The target is Ribonuclease VapC from Bacteria; its sequence, possibly one domain of the whole protein: MIVVDTNVLVRLLVDDPGSGEQVRTARTRVKHAKQVFVPQVVQAETVWVLESAYGLDKTTIISILEHLARNQAFVLQHEASHQKALSAYRKGSADFADYLIWAQCEAAGHPLLTFDRRLARTAGVIGLGP

The starting binder, a helical minibinder of 84 residues: SLPARMRRIVRRARRALRRARTPEERLRVSSEALESQQRFEQDPEVEEALERGEFLLGDYIEFMALYIRLRLERRRALRALAAQ

VapC proteins are best known as the toxin halves of bacterial toxin-antitoxin pairs. Every structure and every outcome described here was computed; none was measured.

The site on the target mixed greasy and charged ground. L12, L13, V30, V36, I64 and F74 offered nonpolar surface. Around them stood the basic residues R27, K31, K34 and R70 and the acidic D16 and D57, with T60, S63, H67, N71 and Q72 adding polar groups.

In the starting model, helix 4 of the binder did most of the work. Its L57, Y60, I61, M64, A65 and I68 covered the nonpolar surface, while Y67 lay on T60 and S63. The binder's R71 formed a salt bridge with the target's D57, and R75 hydrogen-bonded to the backbone of Y54 and G55. From helices 2 and 3, E41 and E47 paired with the target's R70. R14, on helix 1, sat near R27, a like charge.

## I61A

The first mutant carried one swap in helix 4, I61A, and its predicted binding ranked far worse than the parent's, here the starting design. The parent's I61 had rested against the target's L12 and F74. With alanine there, the modelling no longer settled on a trustworthy placement of the binder, so no new contacts could be read. The likely reason is size: alanine is nonpolar too, but much smaller. The parent stayed as it was.

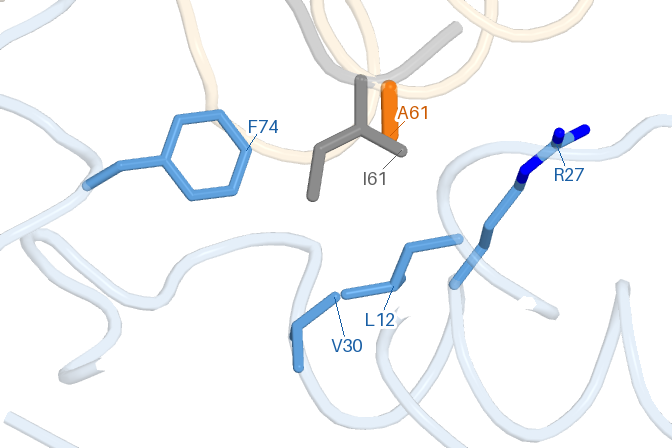
Close-up of I61A with the target's L12, R27, V30 and F74; the old side chain is gray, the new one orange and the target's residues blue. Only one of the repeated predictions is pictured each time, with dashes for its possible hydrogen bonds; the description keeps to bonds found in a majority of the models.

## G58D + E62Y + R69Y

All three swaps were in helix 4, and together they ranked worse than the parent in the predictions. G58 had made only marginal contact with the target's K31, and D58 now lay against it. Y62 likewise settled on R27, which E62 had scarcely met. Position 69 touched nothing steadily before or after, and R14 lost its proximity to R27. The contacts, mostly gains, don't explain the drop, and the three swaps can't be told apart. The parent was kept.

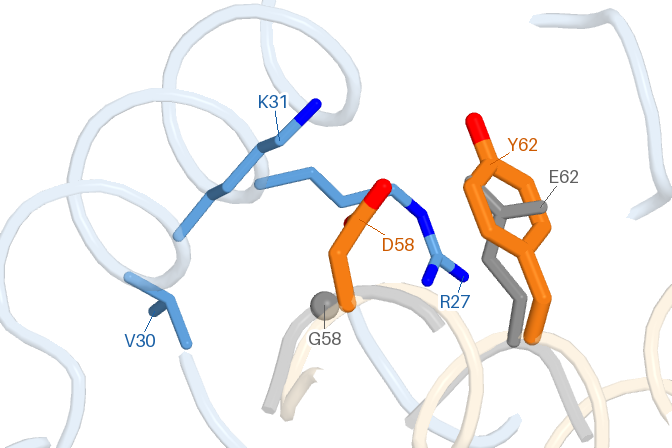
Close-up of G58D and E62Y with the target's R27, V30 and K31.

## Y60F + R69E + R75E

This helix 4 triple came out about level with the parent. F60 gave up the tyrosine's hydrogen bond to the backbone of H67 but still covered the target's H67, N71 and F74. E75 lost the arginine's hydrogen bonds to the backbone of Y54 and G55, and position 69 again had no steady contact. Elsewhere, the backbone of E51 gained a hydrogen bond to Q72 and I61 touched R27, while L50, L57 and M64 each lost a contact. Perhaps the gains and losses simply offset one another. The parent did not change.

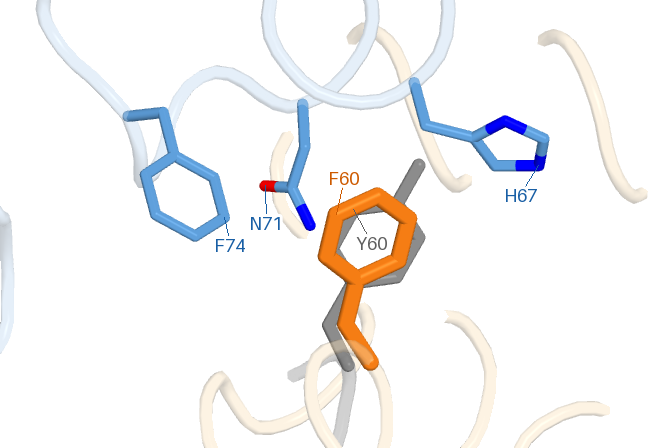
Close-up of Y60F with the target's H67, N71 and F74.

## L72R

Swapping L72 for arginine, near the end of helix 4, made no real difference to the predicted ranking. The leucine had touched only the target's L56. R72 kept that contact and added a salt bridge with D16, as opposite charges would allow. The extra pairing was probably worth little by itself, and the parent stood.

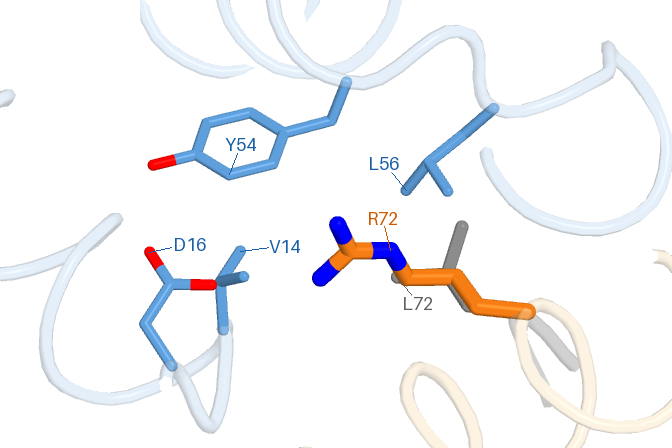
Close-up of L72R with the target's V14, D16, Y54 and L56.

## M64L + R69K + L72R

Here L72R returned with two more helix 4 swaps, and the mutant was predicted to bind better than the parent. L64 held on to the target's L13 and H67, gained I64, and gave up the methionine's contacts with L68 and F74. K69, like R69, had no steady contact. R72 again paired with D16 and now touched Y54 as well as L56. Since L72R alone had left the same parent level, the gain probably needed M64L, R69K or the combination. This mutant became the new parent.

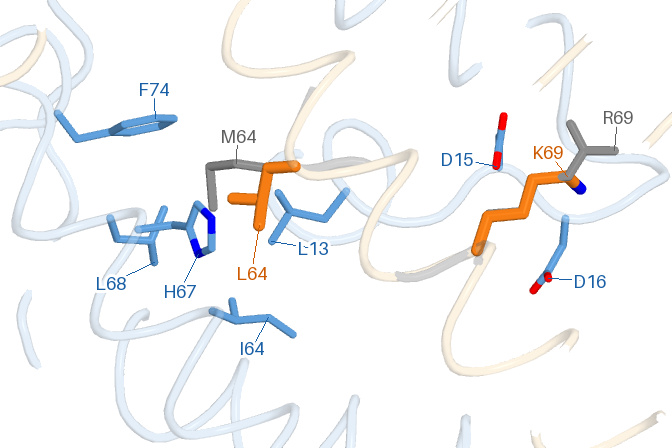
Close-up of M64L and R69K with the target's L13, D15, D16, I64, H67, L68 and F74.

## R71H

With R71H, the ranking was essentially unchanged. The parent's R71, in helix 4, had made a salt bridge with the target's D57 and a hydrogen bond to T60. H71 lost both and kept only its contact with T60. Nearby, Y67 gained H67 and L57 lost A73. The charge pairing with D57 seemed not to be essential in this setting. The parent was retained.

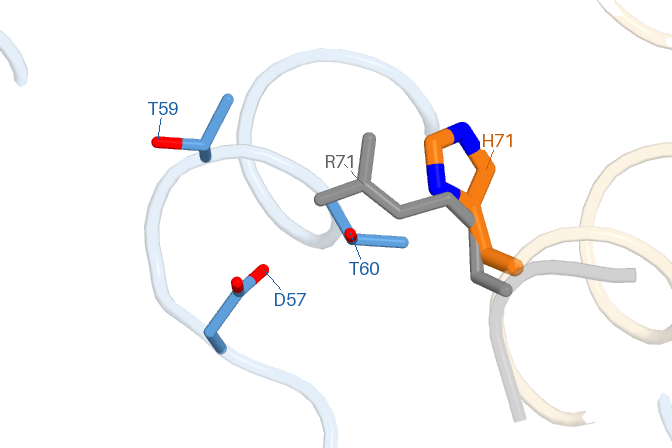
Close-up of R71H with the target's D57, T59 and T60.

## E41N + L57A

One swap in helix 2 and one in helix 4 gave a mutant that ranked better than the parent. E41 had hydrogen-bonded to the target's H67 and lain against it, whereas N41 made only slight contact there. A57 touched V36 and F74, where L57 had met V30, A73 and F74. Other changes came along: R14 moved from R27's like charge to a contact with P17, the backbone of L50 hydrogen-bonded to that of Q72, and Y60 traded its bond to H67's backbone for another to H67. R71 no longer rested on T60. Both swapped residues made less contact than before, so their own contacts don't explain the gain, and it can't be assigned to either. The mutant was carried forward.

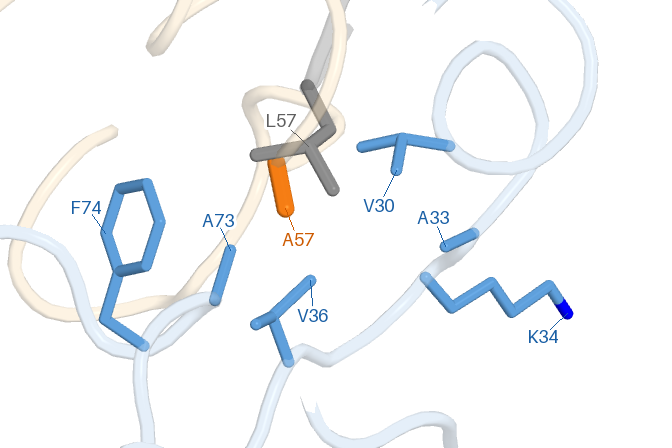
Close-up of L57A with the target's V30, A33, K34, V36, A73 and F74.

## A57P

A single swap, A57P, again in helix 4, improved on the parent in the predicted ranking. P57 kept the alanine's contacts with the target's V36 and F74 and added K34, Q35 and A73. The backbone of F55, in the loop just before, also gained a hydrogen bond to N71. Proline is nonpolar and larger than alanine, which may be why it covered more of this mixed patch. With nothing else changed, the gain belonged to this swap, and the mutant became the parent.

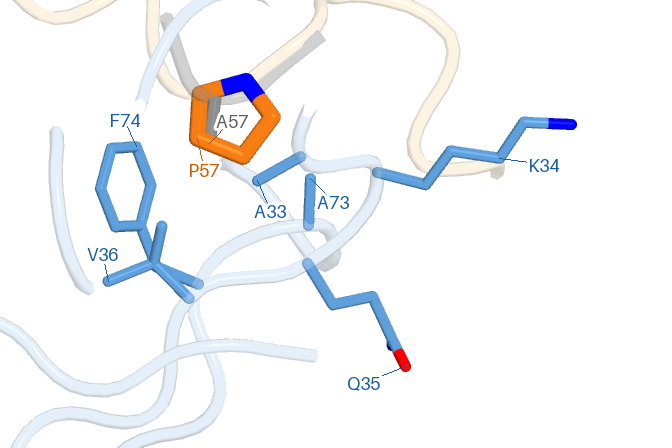
Close-up of A57P with the target's A33, K34, Q35, V36, A73 and F74.

## P23A + Y67F

Together, these swaps left the mutant on a par with the parent. P23, in helix 2, had no steady contact with the target, and neither did A23. F67, in helix 4, covered T60 and S63 just as Y67 had. R75 picked up a salt bridge with D57, with no visible benefit to the ranking. The tyrosine's hydroxyl was apparently dispensable. The parent remained.

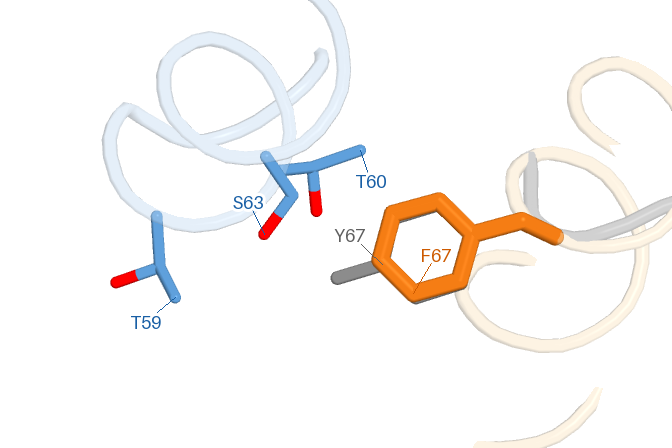
Close-up of Y67F with the target's T59, T60 and S63.

## R14Q + F55L + R71Y

This trio, spread over helix 1, a loop and helix 4, was predicted to bind worse than the parent. Q14 lost the arginine's contact with the target's P17. L55 preserved the backbone hydrogen bond to N71. Y71 lay against D57 but lost R71's salt bridge with it and the hydrogen bond to T60, and K69 lost a salt bridge with D16. R71H had dropped the same two R71 interactions without a fall, so their loss alone is a poor explanation. Which swap did the harm stayed open, and the parent was kept.

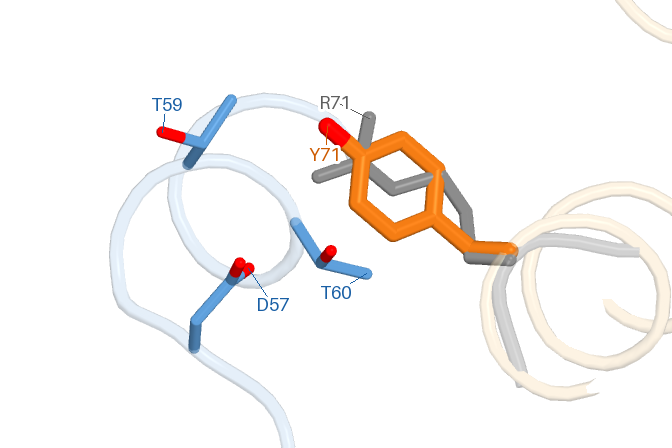
Close-up of R71Y with the target's D57, T59 and T60.

## E47I + L50M

Two neighbors in helix 3 were swapped, and the mutant ranked worse. The parent's E47 had only grazed the target's R70, and I47 made no steady contact at all. M50 still touched R70 and kept the backbone-to-backbone hydrogen bond with Q72, but it lost N71. P57 gained A33. Removing a negative charge near the basic R70 may have hurt, though this pair couldn't separate that from the methionine's effect. The parent held.

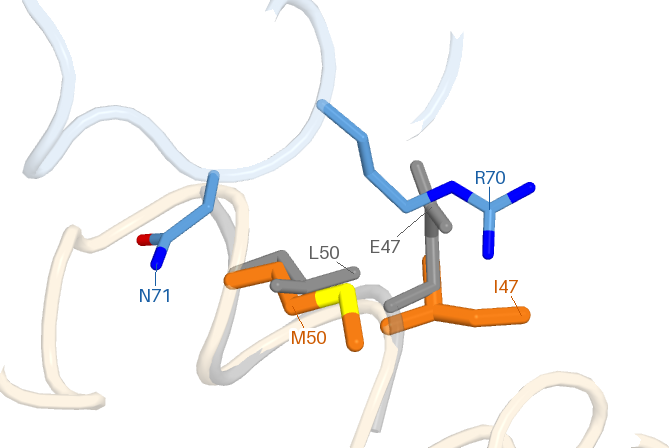
Close-up of L50M and E47I with the target's R70 and N71.

## G58M + I68M

Both swaps put methionine into helix 4, and the predicted ranking fell far below the parent's. M58 reached the target's L12, R27, V30 and K31, where G58 had barely met V30 and K31. M68 kept all of I68's contacts, with L13, L56 and I64. Elsewhere, the F55 backbone lost its hydrogen bond to N71, and L64 exchanged L13 for L68. More contact at 58 clearly did not mean a better prediction; the added bulk may have fitted poorly. The parent was unchanged.

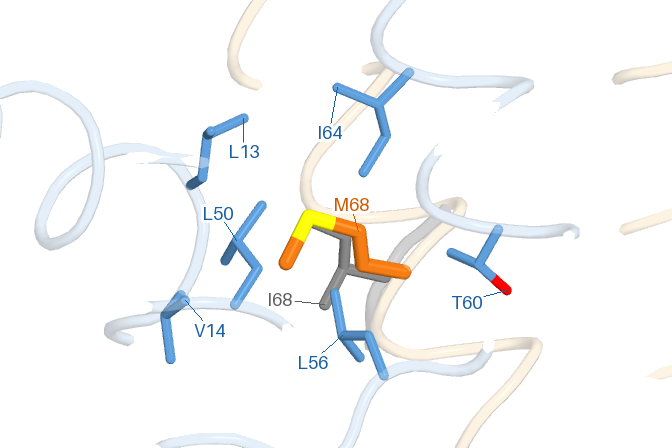
Close-up of I68M with the target's L13, V14, L50, L56, T60 and I64.

## Y60N + R71K

In this helix 4 pair, the result was worse than the parent. N60 hydrogen-bonded to the target's H67 and N71 and still touched H67 and F74. K71 rested on T60 but lost the arginine's salt bridge with D57 and hydrogen bond to T60, although lysine is also positively charged. R14 drifted back toward R27, the F55 backbone lost N71, and P57 exchanged F74 for A33. L64 gained I64. The contacts gave no clear reason for the fall, and neither swap could be singled out. The parent stayed in place.

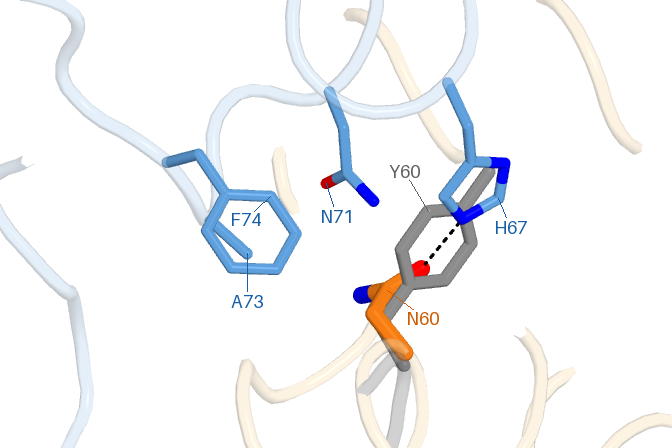
Close-up of Y60N with the target's H67, N71, A73 and F74.

## Y67F

Tested alone, Y67F again ranked level with the parent. F67 covered the target's T60 and S63 exactly as the tyrosine had. Because the two side chains differ only by a hydroxyl, the shared aromatic ring probably supplied most of what mattered here. The parent was not replaced.

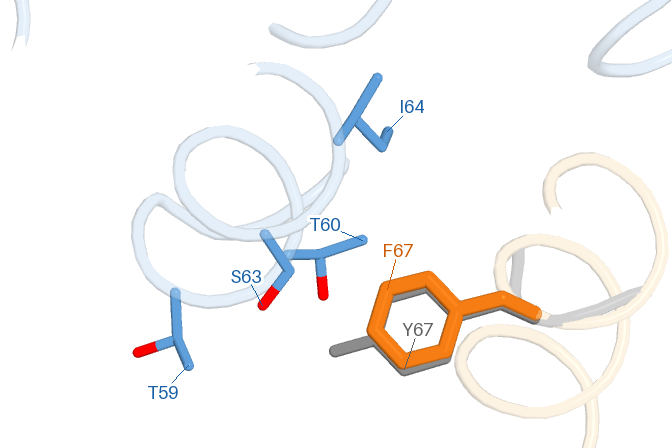
Close-up of Y67F with the target's T59, T60, S63 and I64.

## E62Q

Replacing E62 in helix 4 with glutamine produced no meaningful shift in the ranking. The parent's E62 had formed a salt bridge with the target's R27; Q62 hydrogen-bonded to R27 and lay against it instead. R14 also came back near R27. A polar side chain of similar size seemed able to stand in for the charged one. The parent stayed.

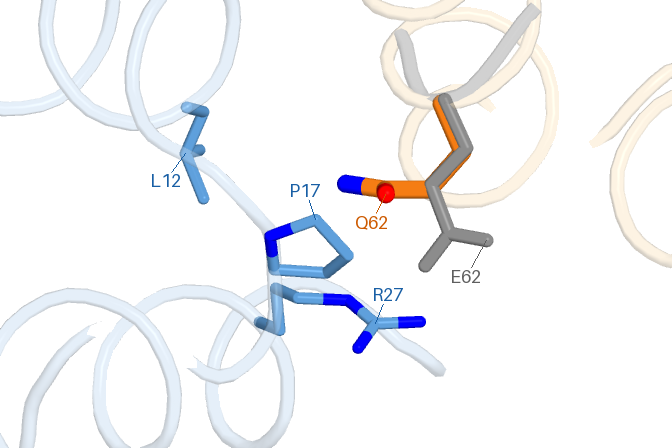
Close-up of E62Q with the target's L12, P17 and R27.

## G58W + E62D

These two helix 4 swaps left the mutant ranked far worse than the parent. W58 spread over the target's R27, V30 and K31, while D62 retained the salt bridge with R27. N41 gained a hydrogen bond to H67, P57 gained A33 and I68 gained V14, but R14 lost P17 and the F55 backbone lost N71. With the salt bridge intact, the tryptophan's bulk was the likelier problem, though the pair was never separated. The parent was kept.

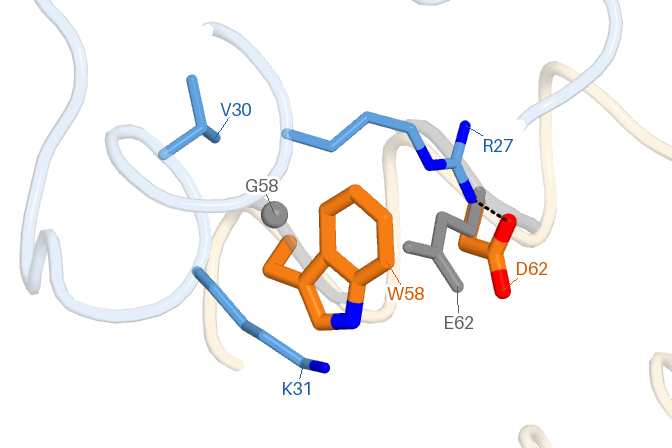
Close-up of G58W and E62D with the target's R27, V30 and K31.

## F55H + I68V

Changing the loop residue F55 and helix 4's I68 together sent the predicted ranking far below the parent's. H55 lost the backbone hydrogen bond to the target's N71. V68 still touched L56 and I64 but no longer L13. Valine is smaller than isoleucine, which may account for that missing contact, but the share of each swap in the drop is unknown. The parent carried on.

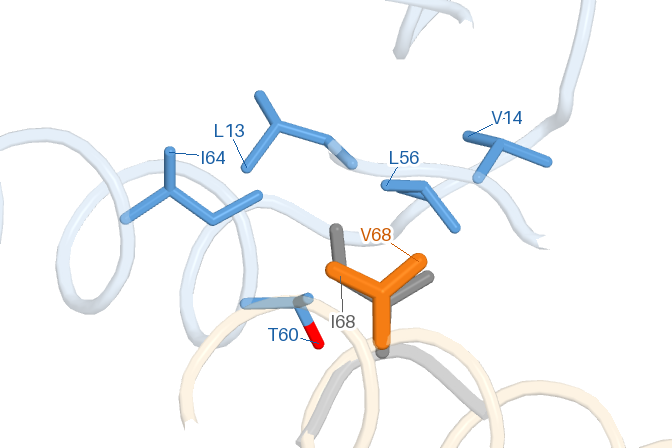
Close-up of I68V with the target's L13, V14, L56, T60 and I64.

## L50M + Y60S

With one swap in helix 3 and one in helix 4, this mutant ranked better than the parent. M50 kept the target's R70 and N71 and the backbone-to-backbone hydrogen bond with Q72, and it added H67. S60 gave up the tyrosine's contacts with H67 but hydrogen-bonded to N71 and still touched F74. L64 gained I64. Perhaps the smaller S60 left H67 more open to M50, though the two swaps were not tested apart. This mutant became the parent.

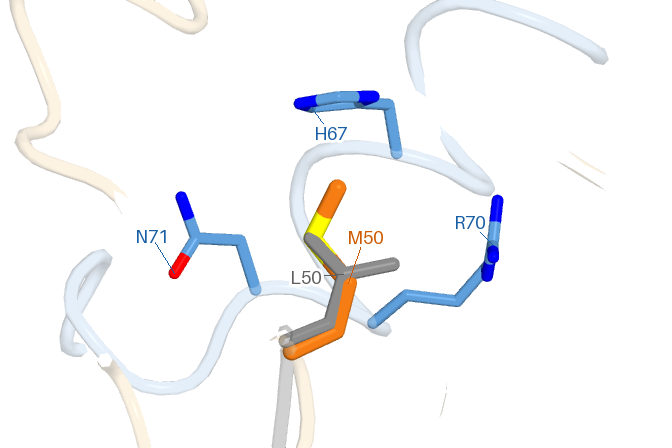
Close-up of L50M with the target's H67, R70 and N71.

## The final design

The overall best was this last mutant, which combined E41N, L50M, L57P, Y60S, M64L, R69K and L72R. It was predicted to bind far better than the starting design, in a confidently modelled pose: SLPARMRRIVRRARRALRRARTPEERLRVSSEALESQQRFNQDPEVEEAMERGEFLPGDSIEFLALYIKLRRERRRALRALAAQ

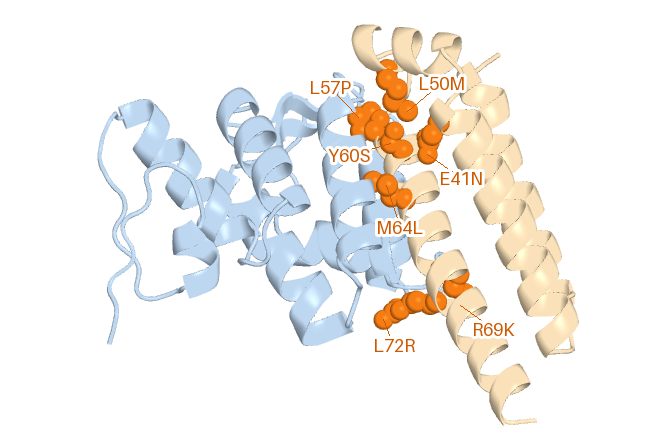
The whole final complex, with the target in pale blue, the binder in pale orange and the side chains that differ from the start as orange spheres.

## What this target wants from a binder

The predictions favored a nonpolar core along helix 4. I61 was its clearest requirement: it met L12 and F74, and trimming it to alanine was severely penalized. L64 and A65 covered L13, and I68 bridged L13, L56 and I64. Both changes at I68 coincided with large drops, but always beside another swap, so keeping isoleucine is the cautious choice. At 57, proline was favored over alanine against the patch from A33 to V36 and A73. At 67, an aromatic ring was enough, with or without its hydroxyl.

Around that core, polar and charged side chains suited the rim. Position 62 accepted glutamate or glutamine opposite R27. E47 faced the basic R70 and is best kept acidic, since its one nonpolar replacement came with a loss. K69 and R71 matched the acidic D16 and D57, although R71H showed that the second pairing could be lost without cost. Serine at 60 and methionine at 50 worked as a pair beside H67, R70 and N71; their separate value is unknown.

The plainest warning concerned G58. Aspartate, methionine and tryptophan there all added contact, and every mutant carrying them ranked lower, two of them by a wide margin. Each had company, so the evidence is suggestive, but the predictions favored leaving glycine alone. They also advised against judging a swap by how much it touches: several mutants gained contacts and fell, while E41N + L57A touched less at both swapped positions and rose.